Biochemist: What stands out at this site?

Structural biologist: A glycine flanked by two more, in a loop that offers a partner only backbone. It belongs to our target, a nucleoid-associated protein from Planctomycetota. Every structure and binding outcome we discuss is computed, not measured.

Biochemist: The target sequence is: MFDQMKSMGAIAGLLRDKERLRETVERVKENLDRSRVVGEAGGGAVVVTVTGRAKVISVEFSPALCAGMASDDESRALAESLMAEATNEALEKAQAVMREEFAGAARELGLPDMPGLSGMEGLLGA

The starting antibody Fv is: VH: QVQLVQSGAEVKKPGASVKVSCKASGYTSDKDNVNWVRQAPGQGLEWMGWIIPGASITDYAQKVQGRVTMTADTSTSTAYMDLRSLRSDDTAVYYCARFNIRSAPYAMNVWGQGTTVTVSS VL: DIVMTQTPLSLSVTPGQPASISCKSSQSLLRKSGLNLLYWYLQKPGQPPQLLIYEASKRLSGVPDRFSGSGSGTDFTLKISRVEAEDVGIYYCMQRLNNLSTFGQGTKVEIK

H: and L: mark its heavy and light chains, each numbered sequentially, and target residues have no prefix. If the binder carried L:Leu35Asp, would binding get stronger?

Structural biologist: Yes, it is predicted to, and this mutant becomes the incumbent, the best design so far and the basis for comparison. In CDR-L1, leucine rests against Val38 on a target strand, whereas aspartate makes no lasting contact. Elsewhere, H:Tyr106 gains a hydrogen bond to the Gly43 backbone and H:Ile57 loses Ala64, so the benefit may be indirect.

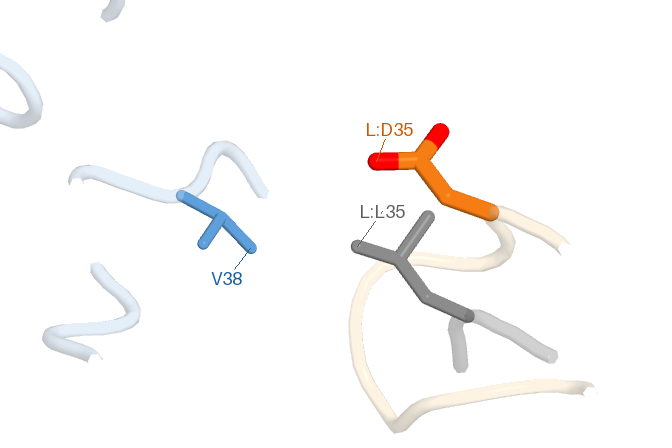
L:Leu35Asp near Val38, with the old side chain gray, the new one orange and target residues blue. Dashes in these pictures mark polar contacts in a single prediction; the text follows the consensus of the predictions, so the two can differ.

Biochemist: Is the H:Tyr106Asn mutant a weaker or stronger partner?

Structural biologist: Apparently neither, as modelled, so the incumbent stays. This CDR-H3 tyrosine lies against Glu40 and Gly43 and hydrogen-bonds to the backbone of Gly42 and Gly43. Asparagine touches Glu40 and hydrogen-bonds to it, perhaps an even trade.

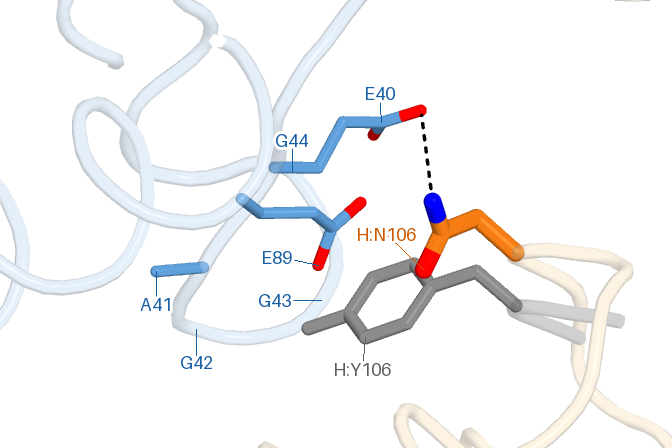
H:Tyr106Asn with the target stretch from Glu40 to Gly44.

Biochemist: Does L:Asn99Gly favour binding or disfavour it?

Structural biologist: It strongly disfavours it in the predictions. The CDR-L3 asparagine sits against Gly44, and with glycine the binder cannot be placed reliably. Removing the side chain may both cost that contact and loosen the loop.

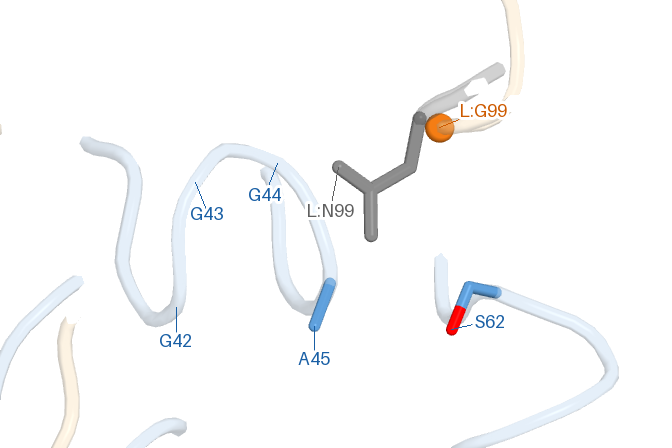
L:Asn99Gly beside Gly43, Gly44, Ala45 and Ser62.

Biochemist: With H:Ile57Leu and L:Asn99Ala together, would binding get stronger?

Structural biologist: Yes, computed binding strengthens, and both enter the incumbent. In CDR-H2, leucine keeps isoleucine's hydrophobic contacts with the helical residues Leu65 and Leu78, but drops Ser75. Alanine still meets Gly44, so that contact needs no amide. Neither replacement can be credited separately.

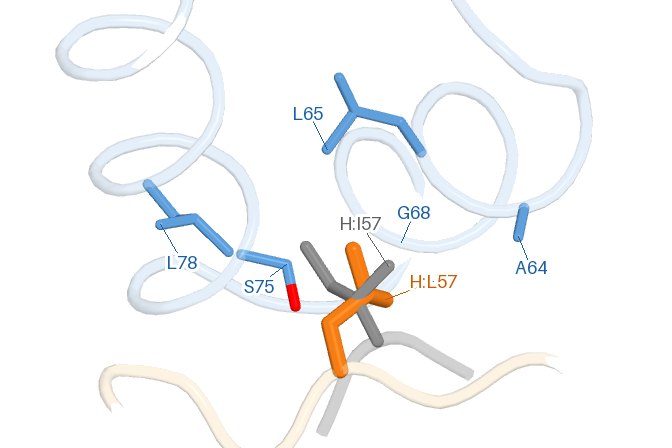
H:Ile57Leu among Ala64, Leu65, Ser75 and Leu78.

Biochemist: Is the L:Asp35Leu mutant a weaker or stronger partner?

Structural biologist: Much weaker, the predictions suggest, so aspartate stays. It only grazes Val38, yet restoring leucine leaves no dependable model of the complex. This agrees with the earlier comparison, though direct contacts do not explain the preference.

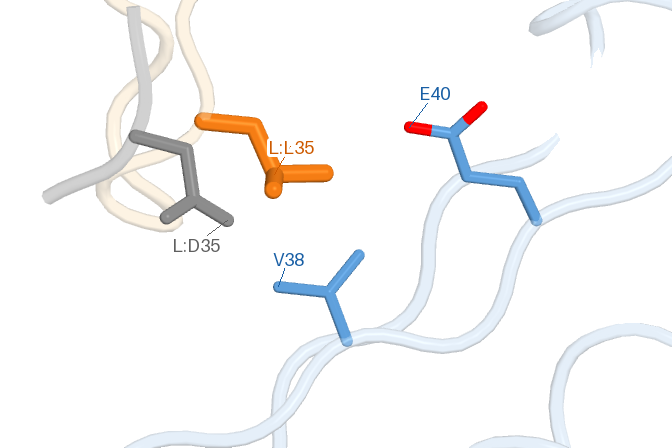
L:Asp35Leu near Val38 and Glu40.

Biochemist: Does H:Arg102Lys favour binding or disfavour it?

Structural biologist: Neither, it seems from the models, and arginine stays. This CDR-H3 arginine has no consistent partner in the incumbent. Lysine hydrogen-bonds to the Glu40 backbone and forms a salt bridge with Glu89, but the cost of ordering and desolvating it may cancel the gain.

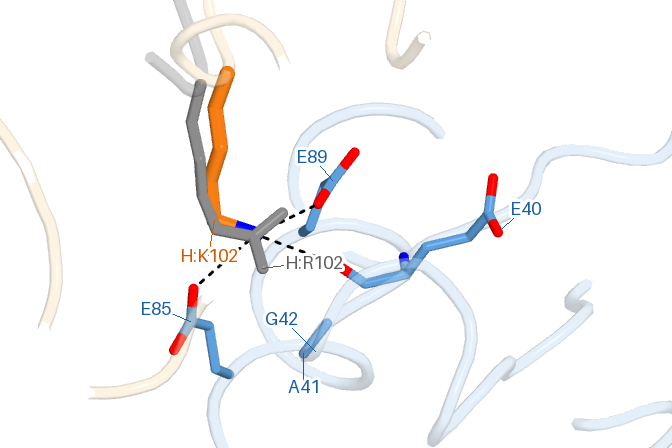
H:Arg102Lys with Glu40, Glu85 and Glu89.

Biochemist: If the binder carried H:Arg102His, would binding get stronger?

Structural biologist: No, it is predicted to weaken sharply. Histidine, like arginine, finds no regular partner, while H:Lys31 shifts its packing from Leu78 to Glu85. Since lysine is tolerated and histidine is mostly neutral, positive charge may matter near this acidic surface.

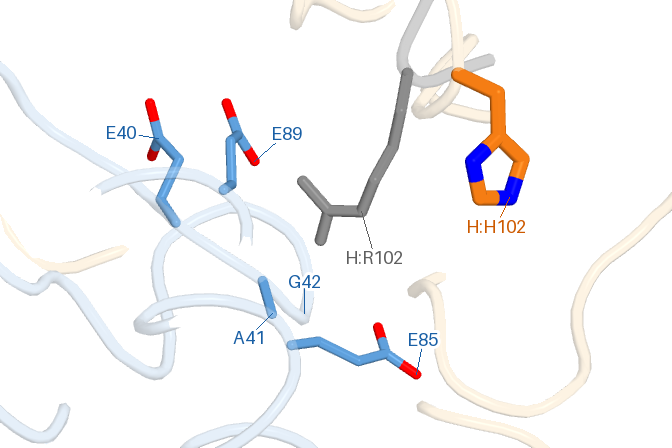
H:Arg102His with Glu40, Glu85 and Glu89.

Biochemist: Does L:Asn98Asp make a weaker or stronger partner?

Structural biologist: Apparently neither, by prediction, so the incumbent stands. The CDR-L3 asparagine brushes Ser62 and Pro63, and aspartate settles against Pro63. Their shapes are similar, and the added charge seems to matter little.

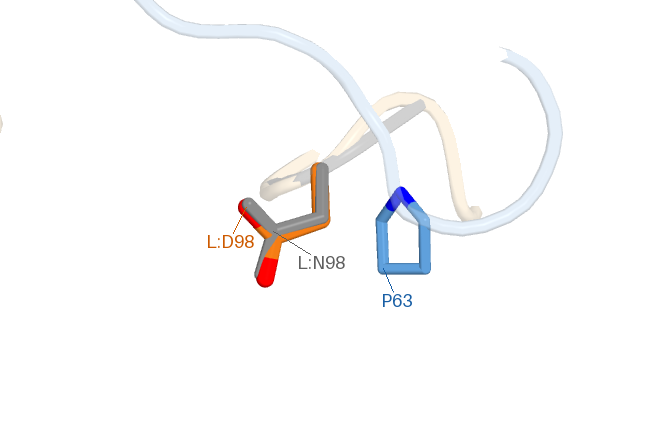
L:Asn98Asp beside Pro63.

Biochemist: Does H:Asn33Ala favour binding or disfavour it?

Structural biologist: It heavily disfavours modelled binding. This CDR-H1 asparagine hydrogen-bonds to the Gly42 backbone, whereas alanine merely skims Gly42 and Gly43. H:Ile52 gains contact with Gly42, and H:Lys31 loses Leu78. The likely cost is the hydrogen bond, which a methyl group cannot supply.

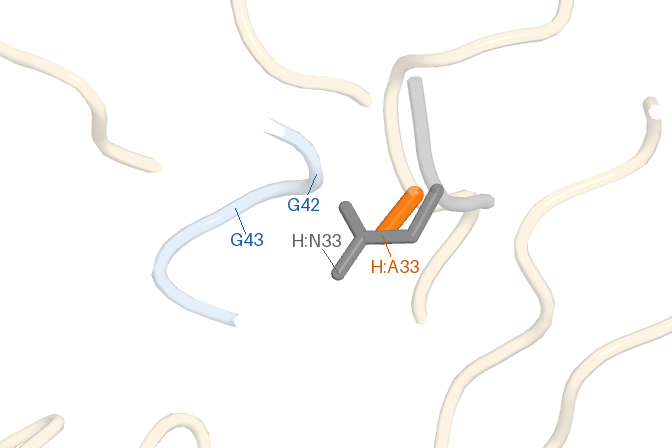
H:Asn33Ala beside Gly42 and Gly43.

Biochemist: Would L:Ala99Gly make binding stronger?

Structural biologist: No, it is expected to weaken greatly. Alanine touches Gly44, while glycine again yields no trustworthy placement. Both asparagine and alanine serve here, which suggests that even a methyl group is enough to meet the target or restrain the binder's loop.

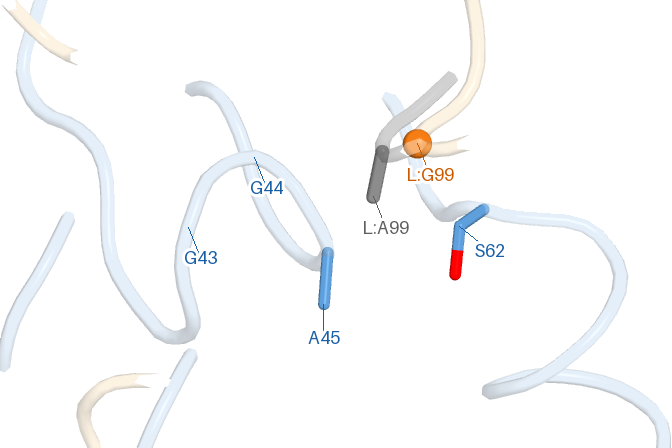
L:Ala99Gly near Gly43, Gly44, Ala45 and Ser62.

Biochemist: Is the H:Asp59Phe mutant a weaker or stronger partner?

Structural biologist: Far weaker, it appears from the models. Either side chain contacts Ala64 from CDR-H2, but the surroundings shift. H:Ile52 gains Gly42 and H:Ile101 gains Glu40 and Gly43, while H:Lys31 and H:Ile52 lose Leu78 and H:Ala55 loses Glu74. The bulky ring may tip the binder away from that helix.

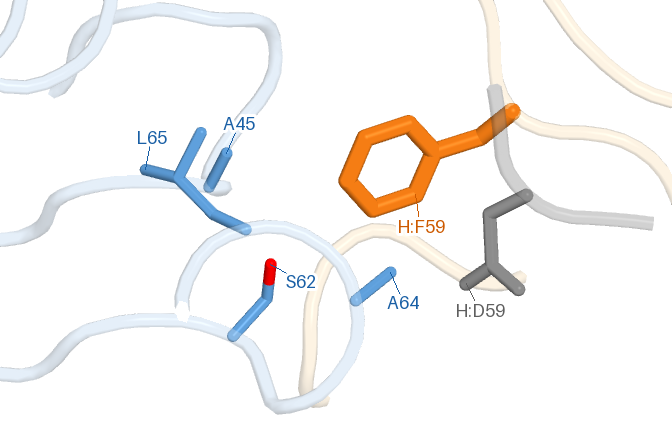
H:Asp59Phe with Ala45, Ser62, Ala64 and Leu65.

Biochemist: Does H:Asn33Phe favour binding or disfavour it?

Structural biologist: It disfavours predicted binding severely. Phenylalanine cannot reproduce asparagine's hydrogen bond to Gly42, and no convincing complex emerges. With both a small and a large nonpolar residue faring badly, the missing amide is a plausible common cause.

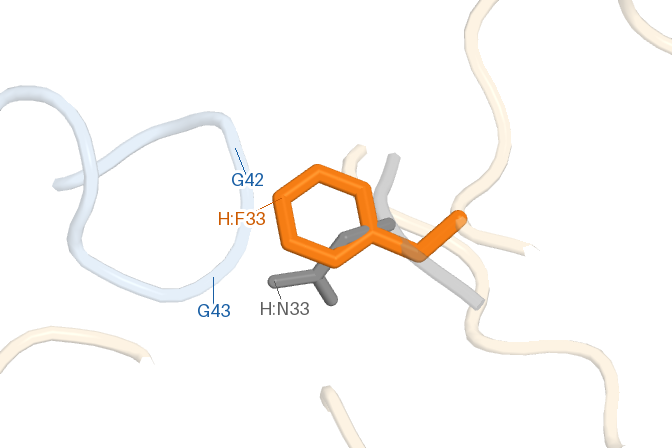
H:Asn33Phe beside Gly42 and Gly43.

Biochemist: If the binder carried H:Trp50Val, would binding get stronger?

Structural biologist: No, computed binding falls steeply instead. The CDR-H2 tryptophan lies against Ala64, and with valine the binder's position is uncertain. Valine is probably too short to reach that small residue or support the neighbouring loops.

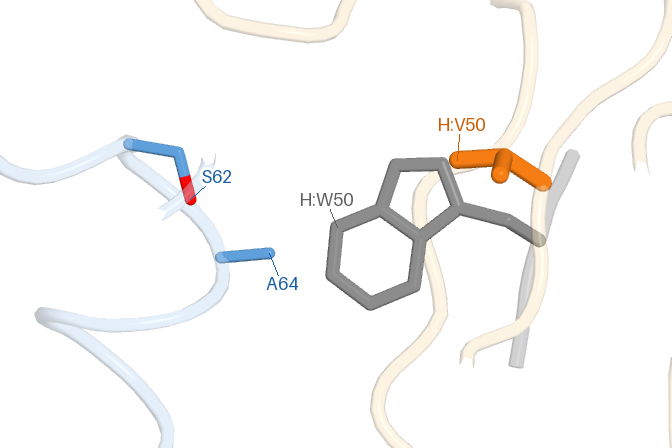
H:Trp50Val near Ser62 and Ala64.

Biochemist: Is a mutant combining H:Trp50Val and H:Tyr106Lys a weaker or stronger partner?

Structural biologist: Much weaker, as predicted. It gives up the rings that meet Ala64, Glu40 and Gly43, and has no reliable bound arrangement. The valine replacement is already very damaging alone, so lysine's effect cannot be read from this pair.

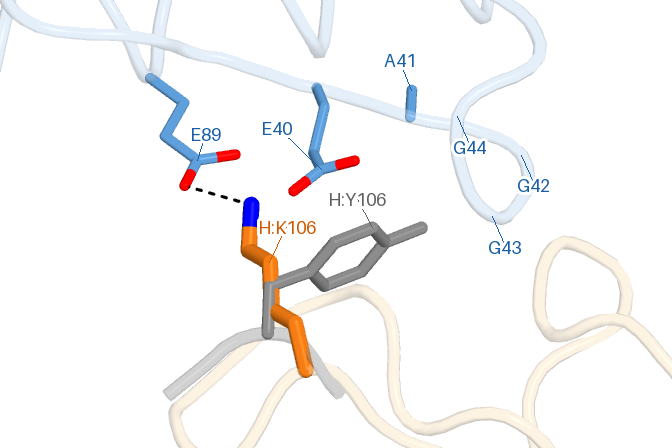
H:Tyr106Lys with the target stretch from Glu40 to Gly44.

Biochemist: Does H:Gly54Ala favour binding or disfavour it?

Structural biologist: It favours it in the predictions, and joins the incumbent. The CDR-H2 glycine has no persistent contact, while alanine just reaches Leu78. Its methyl group may extend the hydrophobic patch a little or steady the loop.

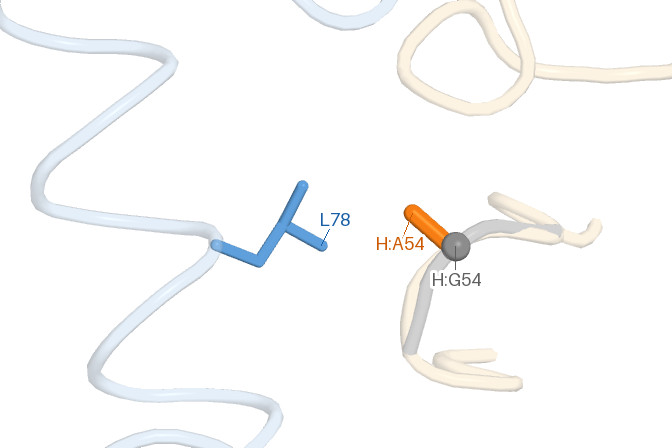
H:Gly54Ala beside Leu78.

Biochemist: With H:Asn33Tyr and L:Lys32Asn, would binding get stronger?

Structural biologist: No, it is predicted to be far weaker, so the incumbent stays. Beforehand, H:Asn33 bonds to the Gly42 backbone, and L:Lys32 in CDR-L1 lightly touches Arg36, Ser58 and Glu60. The mutant cannot be positioned with any assurance. The other H:Asn33 replacements make tyrosine the suspect, but its effect is not isolated.

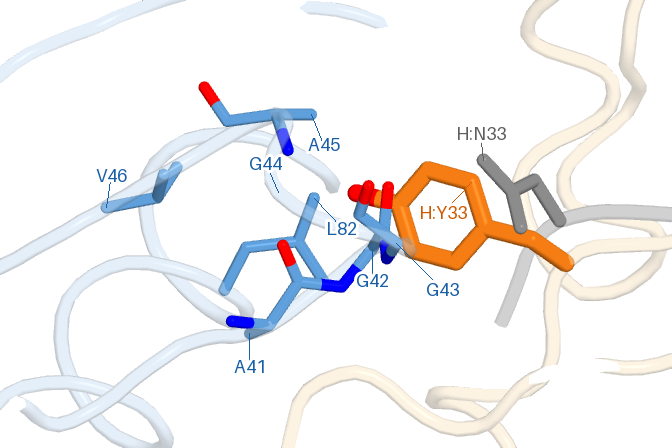
H:Asn33Tyr laid onto the earlier design's pose, near Gly42, Gly43 and Leu82.

Biochemist: Which design ranks highest overall?

Structural biologist: The one carrying L:Leu35Asp, H:Ile57Leu, L:Asn99Ala and H:Gly54Ala. It is predicted to bind far better than the start, with a confidently modelled interface. Its sequence is: VH: QVQLVQSGAEVKKPGASVKVSCKASGYTSDKDNVNWVRQAPGQGLEWMGWIIPAASLTDYAQKVQGRVTMTADTSTSTAYMDLRSLRSDDTAVYYCARFNIRSAPYAMNVWGQGTTVTVSS VL: DIVMTQTPLSLSVTPGQPASISCKSSQSLLRKSGDNLLYWYLQKPGQPPQLLIYEASKRLSGVPDRFSGSGSGTDFTLKISRVEAEDVGIYYCMQRLNALSTFGQGTKVEIK

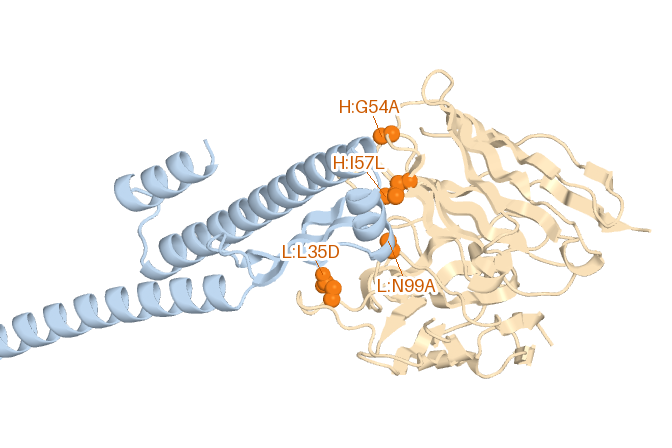
The whole final complex, with the target pale blue, the binder pale orange and side chains that differ from the start as orange spheres.

Biochemist: So what does this target want from a binder?

Structural biologist: At the glycine loop, the predictions favour backbone hydrogen bonds and a close fit. The H:Asn33 amide bonds to Gly42, H:Phe99 and H:Tyr106 cover Gly43, and the small L:Ala99 meets Gly44. Asparagine can stand in for that tyrosine.

On the helices, they favour aliphatic side chains around Leu78, namely H:Ile52, H:Ala54, H:Ala55 and H:Leu57, with the large H:Trp50 ring and compact H:Asp59 at Ala64. Basic residues suit the glutamates: in the final model, H:Lys31 and H:Arg102 form salt bridges with Glu85, as L:Arg31 and L:Arg96 do with Glu40.

The predictions argue against leucine for L:Asp35, glycine for L:Ala99, histidine for H:Arg102, valine for H:Trp50, phenylalanine for H:Asp59, and alanine or an aromatic ring for H:Asn33.